# Designing a minibinder for a universal stress protein

A lysine ends the chain of this target, a universal stress protein from Burkholderiales. Just before it runs a strand whose backbone is available for pairing, flanked by largely hydrophobic side chains. The binder is a 63-residue miniprotein.

Target sequence: MYKKILVPTDGTPLSEDVFAAAIDLARAIPGCQILGLSVIVPIHFSPFDGMSPATVQEHEKHLDSHAQKYVGMLKAVADTAGVPCEVLVTKSPSPSSEIVRVAKDYGCDLIFMASHGRKGLNRLFLGSETQKVLAQSTVPVLVHK

Starting binder: MKLREEDNKYEAELYANIDEDIGMMLHFSASKDNKEEFIKKIIKGLEKVEEIMEALKKKKKNQ

Here is the predicted structure of the unmutated complex.
Amino acid sequence: MYKKILVPTDGTPLSEDVFAAAIDLARAIPGCQILGLSVIVPIHFSPFDGMSPATVQEHEKHLDSHAQKYVGMLKAVADTAGVPCEVLVTKSPSPSSEIVRVAKDYGCDLIFMASHGRKGLNRLFLGSETQKVLAQSTVPVLVHK
Amino acid sequence: MKLREEDNKYEAELYANIDEDIGMMLHFSASKDNKEEFIKKIIKGLEKVEEIMEALKKKKKNQ
Repeated sequence: MYKKILVPTDGTPLSEDVFAAAIDLARAIPGCQILGLSVIVPIHFSPFDGMSPATVQEHEKHLDSHAQKYVGMLKAVADTAGVPCEVLVTKSPSPSSEIVRVAKDYGCDLIFMASHGRKGLNRLFLGSETQKVLAQSTVPVLVHK
Repeated sequence: MKLREEDNKYEAELYANIDEDIGMMLHFSASKDNKEEFIKKIIKGLEKVEEIMEALKKKKKNQ
């Protein structure tokens, strides 16, 4: 029986449908909870980037603000639906590896992600990050179409 | 289901259509020296697919 669903976000605006679907699934599974995850990719600058330290700081604040907003949206919807939910914001140069690590370290037995593709005739098109998660994951990956 | 064989392991990927909005994907691998473990992983994966499908059937009945 599934007990904890990891719901990662890559910061895209498609999250609301995925959140609703993940919460609906968790409600259908007795005792199931959700862990919301947003992974921030650290910004590294070199002399060739042309960016100042102040500009780097501003971009990092925006990334953190967006990550907090996305996990907060999931938490709010889960709270309204009565589904236990915790949220986490982490930093990693590899979102796919971090998603797999968090699933393992936090005892998640299911990952629920967006496809980020369009439906083909009879095939789901997967985004590159979702494909990387699938290749590394030891738990099943649900994909919202 | 995609099955492939590499130098020293078996690998498989399974895709299941759960409903109109949700697909489920699993990846399996095991050493070539442990074919029975590979088969056991696939059987366990199919059981996991059934669990999700049953949970969502109960949700639809309650709607």

At the outset, the binder's third strand pairs with the target's Val141 and Val143, the preceding loop meets the target's Lys145, and the binder's helix lies against the target's Tyr2, Asp24 and Leu25. All structures here are predicted, and the effect of each change is inferred from those predictions, with nothing measured.

Each design is compared with the working design, the best so far, and only a predicted gain replaces it.

## D21R + I22V

The binder's loop residue Asp21 bonds backbone to backbone with the target's Lys145, and its Ile22 rests on the target's Phe112 and Leu142. What does D21R + I22V do?

Predicted binding is about the same. Both positions keep their contacts, and Arg21 also reaches the target's Ala21 and forms a salt bridge with its Asp24, without evident net benefit.

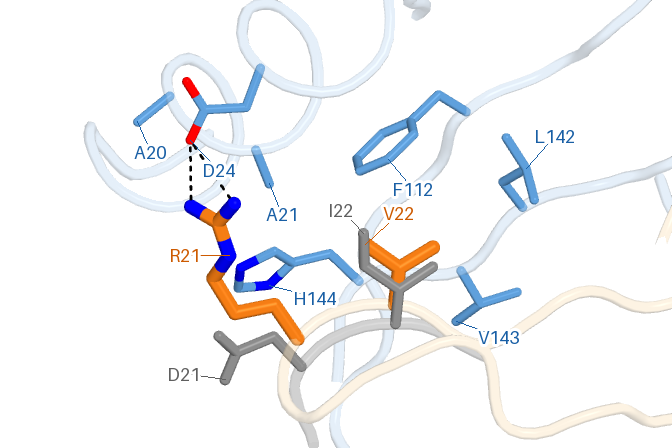
D21R + I22V near the target's Asp24, Phe112 and Leu142, with old side chains gray, new ones orange and target residues blue. Dashes in these pictures mark polar contacts in a single prediction; some don't hold up in repeat predictions, and the text doesn't count them.

## N17D + A55I

Asn17, on the binder's second strand, hydrogen-bonds to the target's Lys145, while Ala55 in the helix grazes the target's Ala28 and Ile29. How does N17D + A55I fare?

It is computed to be favorable and becomes the working design. Asp17 makes a salt bridge with Lys145, and Ile55 settles against Ile29. Charge pairing, fuller hydrophobic contact or both could be responsible.

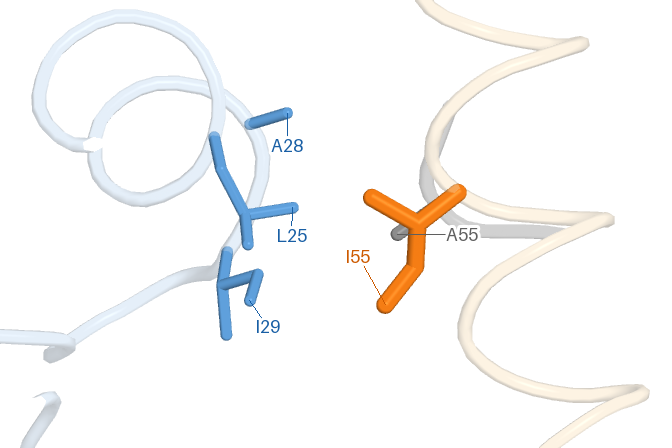
A55I beside the target's Leu25, Ala28 and Ile29.

## Y15N + M24L

The binder's Tyr15, on the second strand, only brushes the target's Lys145; its Met24, on the third, covers the target's Pro140 and Leu142. What follows from Y15N + M24L?

The result is a predicted loss, with no reliable placement of the binder. Branched leucine may fit poorly, or losing the tyrosine may unsettle the binder's sheet.

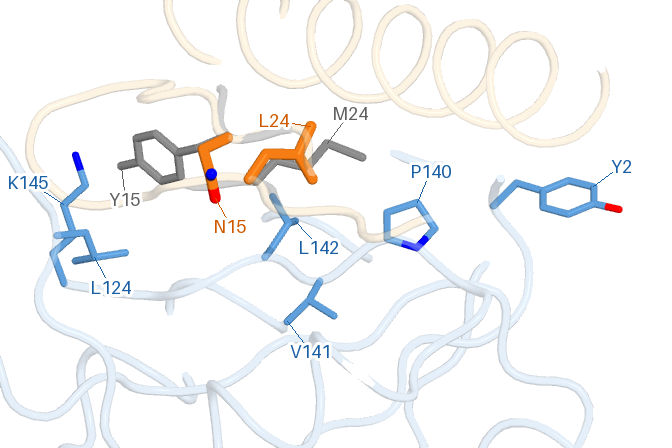
Y15N + M24L with the target's Pro140, Leu142 and Lys145.

## L26I + K48I

The binder's strand residue Leu26 touches the target's Pro140. Its helix residue Lys48 touches the target's Pro140 and Tyr2, and hydrogen-bonds to that tyrosine's backbone. Does L26I + K48I matter?

Hardly, by the prediction. The isoleucines preserve the nonpolar contacts, suggesting that the lysine's hydrogen bond is dispensable.

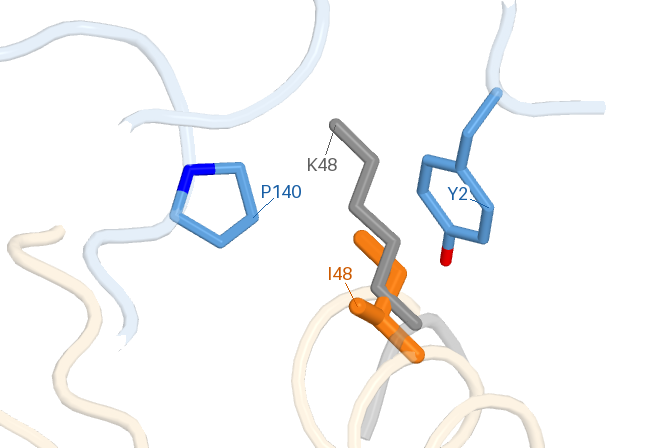
K48I next to the target's Tyr2 and Pro140.

## Y15I + D19A

On the binder's second strand, Tyr15 skims the target's Lys145 and Asp19 forms a backbone hydrogen bond to it. What happens with Y15I + D19A?

Binding is predicted to weaken greatly, and the binder's position becomes uncertain. Alanine could make the same backbone bond, so the cause may lie in the binder's own shape.

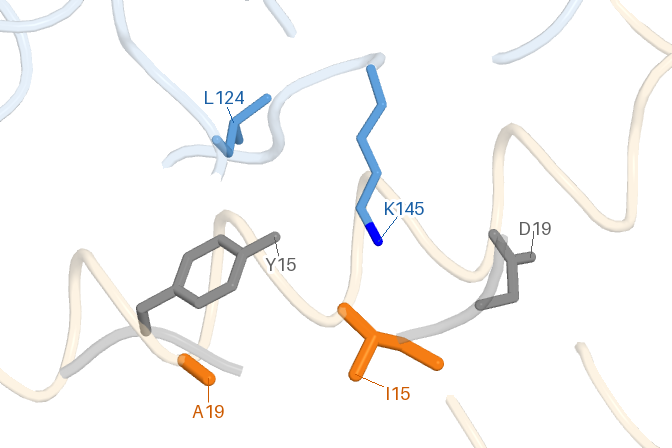
Y15I + D19A overlaid on the working design's pose, with the target's Leu124 and Lys145.

## M25R + H27W

The binder's Met25 pairs with the backbone of the target's Val141 and nestles among its Leu126, Leu134 and Val143. The binder's His27 also meets Leu134. How does M25R + H27W affect this strand?

The pair is computed to be strongly unfavorable, leaving no dependable model of the complex. A charge among hydrophobic residues is a plausible cause, as is tryptophan's bulk.

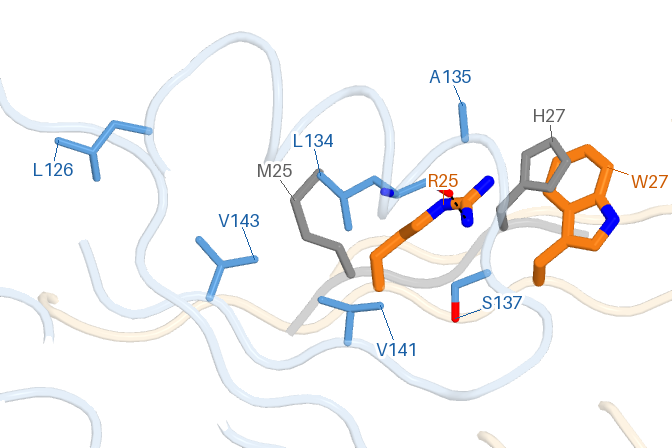
M25R + H27W among the target's Leu126, Leu134 and Val143.

## K59A

Lys59, in the binder's helix, leans on the target's Asp24. What is the effect of K59A?

The computed effect is negligible. Alanine just reaches the target's Ala28, and the binder's Lys48 loses its hydrogen bond to the target's Tyr2. Lys59 apparently contributes little.

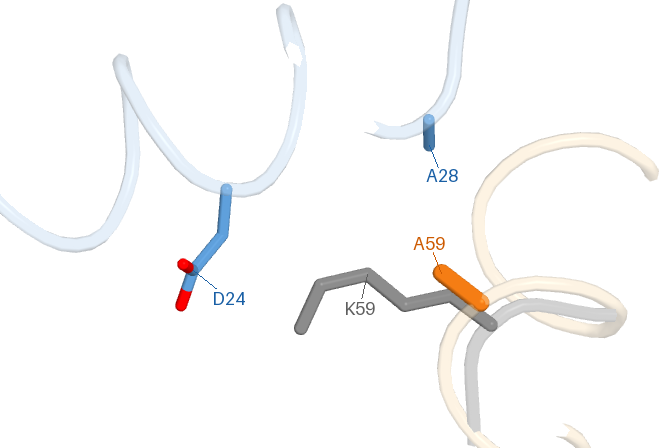
K59A facing the target's Asp24 and Ala28.

## D21L + K48L

The binder's Asp21 pairs with the backbone of the target's Lys145, and its Lys48 engages the target's Tyr2 and Pro140. Where does D21L + K48L lead?

It brings a large predicted loss, and the binder cannot be placed with confidence. Since an earlier design tolerated Ile48, leucine in the loop is a reasonable suspect, though neither change is isolated.

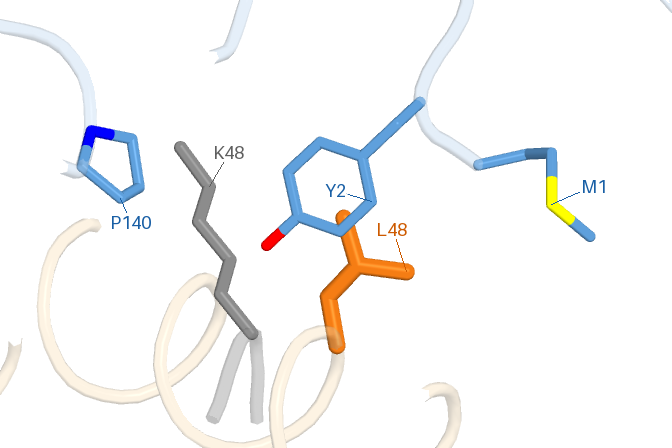
K48L overlaid on the working design's pose, with the target's Met1, Tyr2 and Pro140.

## D19W + K48V

The binder's Asp19 has its backbone bond to the target's Lys145, while its Lys48 lies on the target's Tyr2 and Pro140. What about D19W + K48V?

This is predicted to weaken binding sharply, with no trustworthy docking arrangement. Tryptophan may distort the approach to the binder's loop, or valine may suit the helix poorly.

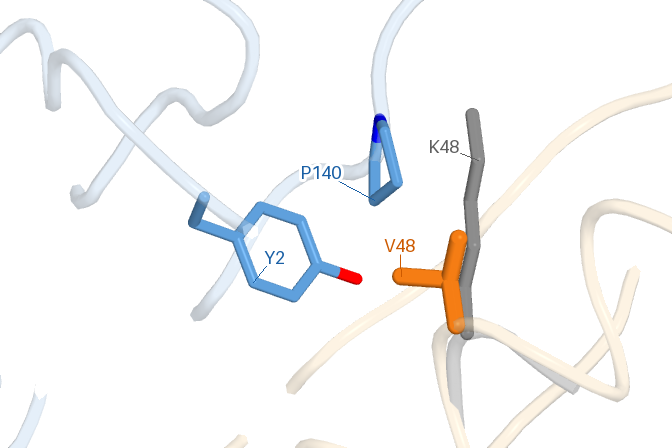
K48V overlaid on the working design's pose, with the target's Tyr2 and Pro140.

## L26M

Leu26, on the binder's third strand, sits against the target's Pro140. Does L26M make a difference?

Predicted binding holds steady. Methionine touches the same proline, as isoleucine did, so any similarly sized nonpolar group may serve.

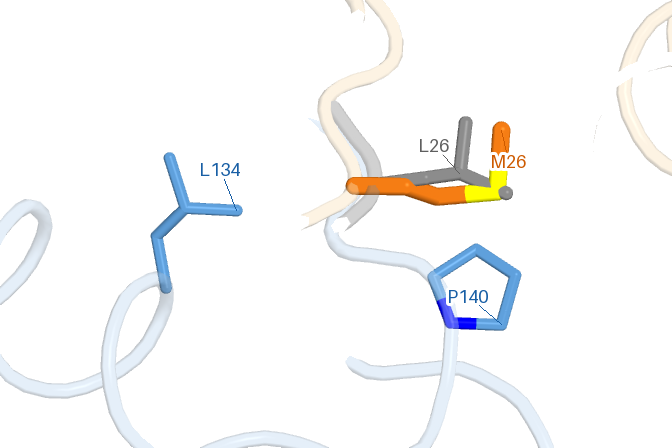
L26M near the target's Leu134 and Pro140.

## M24F + E51Q

The binder's Met24 covers the target's Pro140 and Leu142. Its helix residue Glu51 touches the target's Tyr2 and hydrogen-bonds to the backbone of the target's Met1. How does M24F + E51Q compare?

The combination is computed to be unfavorable. Phe24 keeps both contacts and the binder's Leu26 picks up the target's Val139, but Gln51 scarcely reaches Met1 or Tyr2. The lost hydrogen bond or the rigid ring could account for it.

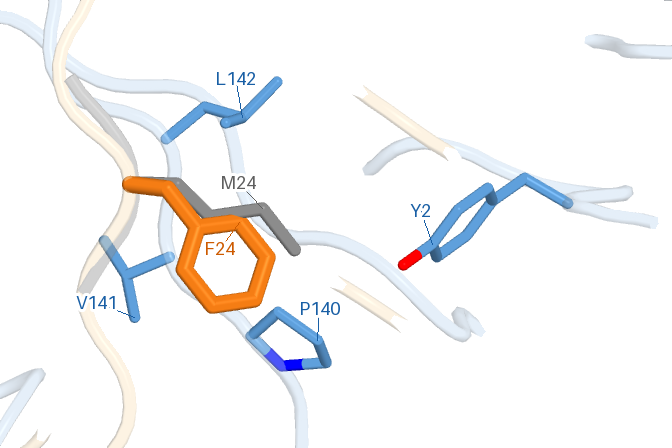
M24F beside the target's Tyr2, Pro140 and Leu142.

## I52M

Ile52, in the binder's helix, contacts the target's Tyr2. What does I52M bring?

It gives a predicted gain and is carried forward. Met52 keeps Tyr2 and extends to the target's Leu25 and Leu142. Its longer, flexible chain probably fills the space between the target's helix and strand more completely.

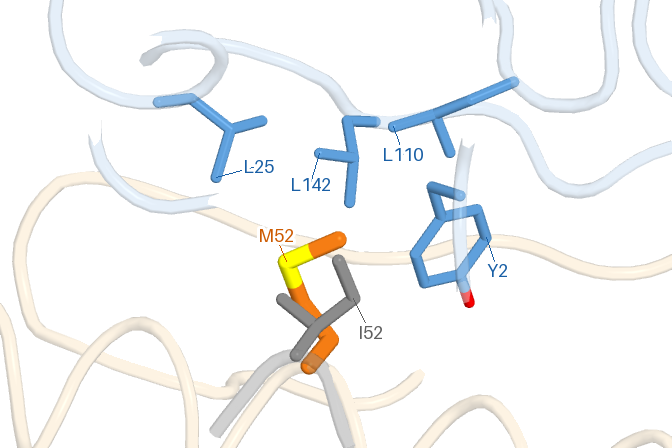
I52M among the target's Tyr2, Leu25, Leu110 and Leu142.

## H27R

His27, on the binder's third strand, lies against the target's Leu134 and Ala135. What comes of H27R?

The prediction is essentially level, so histidine stays. Arg27 touches Ala135 and hydrogen-bonds to its backbone but leaves Leu134, perhaps an even trade.

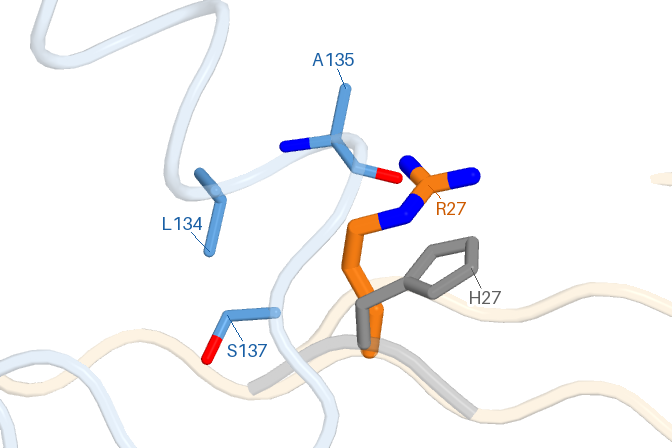
H27R with the target's Leu134, Ala135 and Ser137.

## H27R + K59I

The binder's His27 still meets the target's Leu134 and Ala135, and its Lys59 now rests on the target's Asp24 and Ala28. How does H27R + K59I turn out?

It is predicted to strengthen binding, and both changes are kept. Arg27 bonds to Ala135 as before, while Ile59 adds the target's Leu25 to the lysine's contacts. The binder's Gln63 gains a hydrogen bond to Asp24, and its Asp19 loses the bond to the target's Lys145.

Because H27R alone was neutral, K59I likely supplies the gain, through hydrophobic contact that neither lysine nor alanine offers.

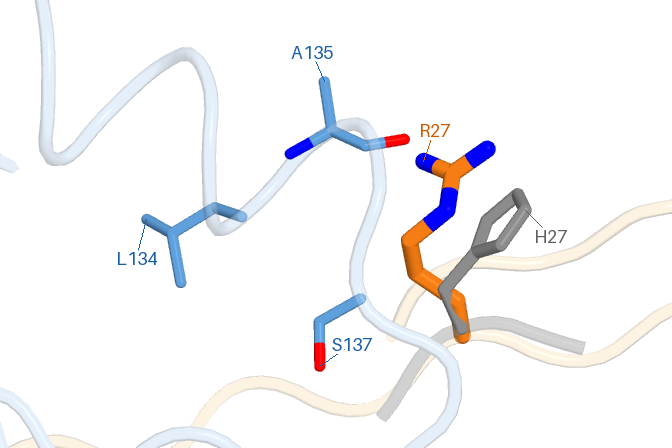
H27R alongside the target's Leu134, Ala135 and Ser137.

## R27I

The binder's Arg27 touches the target's Ala135 and hydrogen-bonds to its backbone. What does R27I do here?

A predicted loss follows, although the binder's Asp19 regains its bond to the target's Lys145. Isoleucine still touches Ala135 but has neither arginine's hydrogen bond nor histidine's contact with the target's Leu134, which may explain the result.

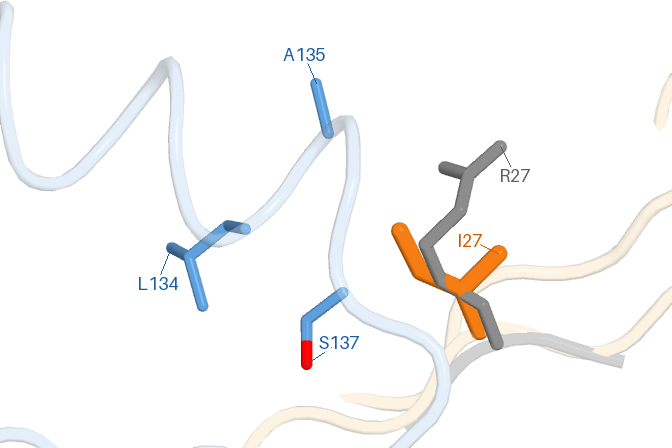
R27I by the target's Leu134, Ala135 and Ser137.

## I22L + M25R

The binder's Ile22 lies on the target's Phe112 and Leu142, while its Met25 touches the target's Leu134 and pairs with its Val141. What is the outcome of I22L + M25R?

Binding is predicted to weaken. Both positions retain their contacts, and Leu22 adds the target's His144. The binder's Met24 and Lys48 gain contact with the target's Tyr2, while its Ile59 and Gln63 leave the target's Asp24. Arginine beside hydrophobic Leu134 is again a suspect, but is never tested alone.

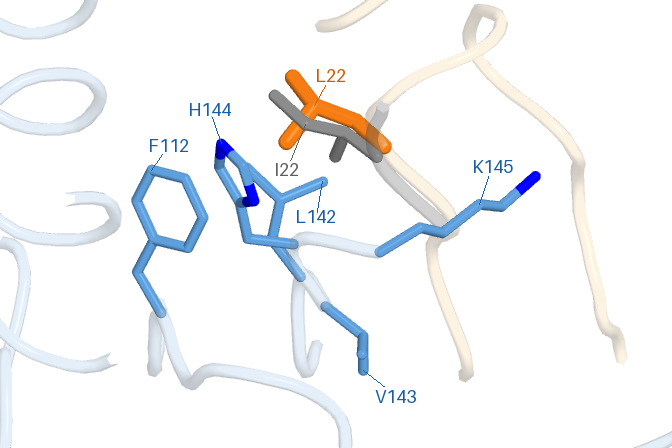
I22L near the target's Phe112, Leu142 and His144.

## D19N + L56W

The binder's Asp19 now barely reaches the target's Lys145, and its helix residue Leu56 only grazes the target's Leu25. How does D19N + L56W perform?

The pair is computed to be favorable and joins the working design. Asn19 restores the backbone bond to Lys145, Trp56 spans the target's Ala21, Leu25 and Phe112, and the binder's Ile22 reaches the target's His144. The broad ring plausibly fills a hydrophobic gap, though asparagine may share the credit.

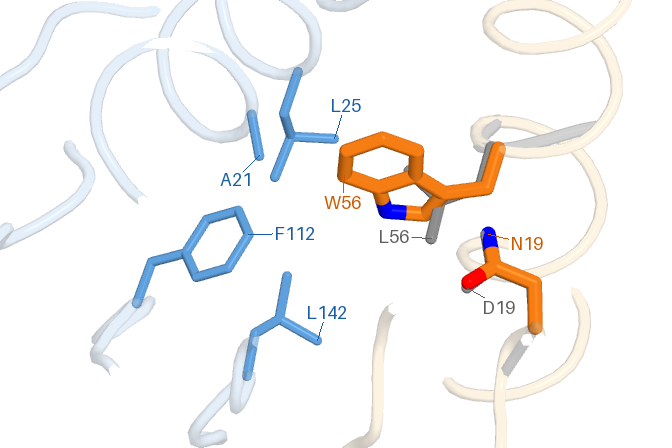
D19N + L56W with the target's Ala21, Leu25, Phe112 and Leu142.

## Y15F + I59L

The binder's Tyr15 brushes the target's Lys145, and its Ile59 sits on the target's Asp24, Leu25 and Ala28. What results from Y15F + I59L?

The predicted loss is large, and the binder docks differently. Phe15 now pairs with the backbone of the target's Val141 and touches its Leu134 and Val143, displacing Met25 from that role in the binder. Leu59 has no stable contact with the target. The contacts do not reveal which change drives the shift.

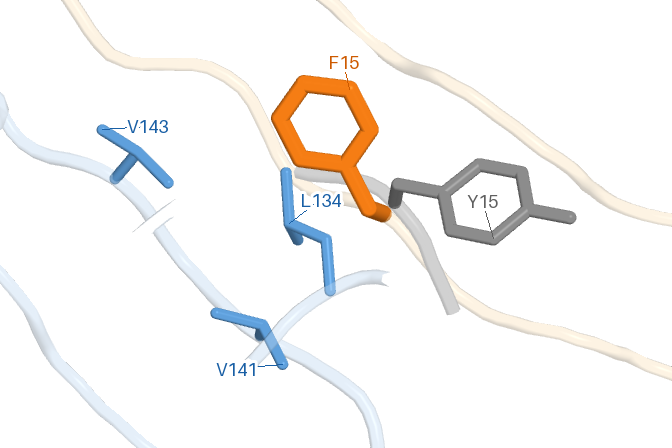
Y15F with the target's Leu134, Val141 and Val143, the earlier binder overlaid on the new pose.

## What this target wants from a binder

The best design carries N17D + D19N + H27R + I52M + A55I + L56W + K59I. It is predicted to bind far better than the starting binder, with a confidently modelled interface.

Final binder: MKLREEDNKYEAELYADINEDIGMMLRFSASKDNKEEFIKKIIKGLEKVEEMMEIWKKIKKNQ

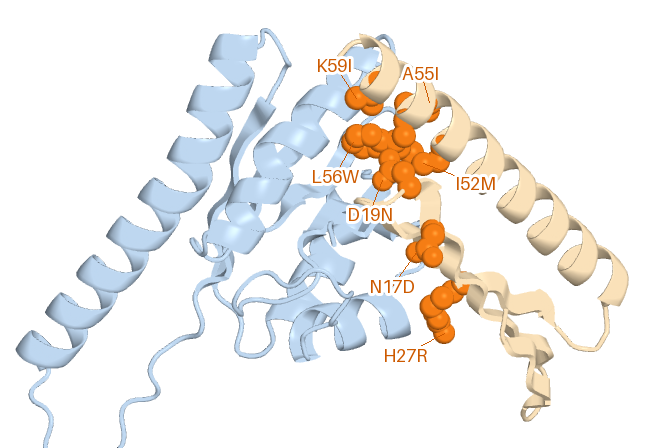
The final complex, with the target pale blue, the binder pale orange and side chains that differ from the start as orange spheres.

The predictions favor a binder whose residues 21, 23 and 25 pair with the backbone of the target's Lys145, Val143 and Val141. Along that strand, the binder's Ile22, Met24, Met25 and a nonpolar residue at 26 cover the target's Phe112, Leu142, Leu134 and Pro140. Polar residues suit the ends: the binder's Asp17 and Asn19 at the target's Lys145, and arginine or histidine at 27 by the target's Ala135.

They also favor a substantial hydrophobic face on the binder's helix. Met52, Ile55, Trp56 and Ile59 cover the target's Tyr2, Ala21, Leu25, Ala28 and Ile29, with the clearest evidence for Met52 and Ile59.

Isoleucine at binder position 27 is predicted to be unfavorable. Replacing the binder's Tyr15 or Met24, or placing arginine at 25, alanine or tryptophan at 19, or leucine at 21, also accompanies predicted losses, though always alongside another change.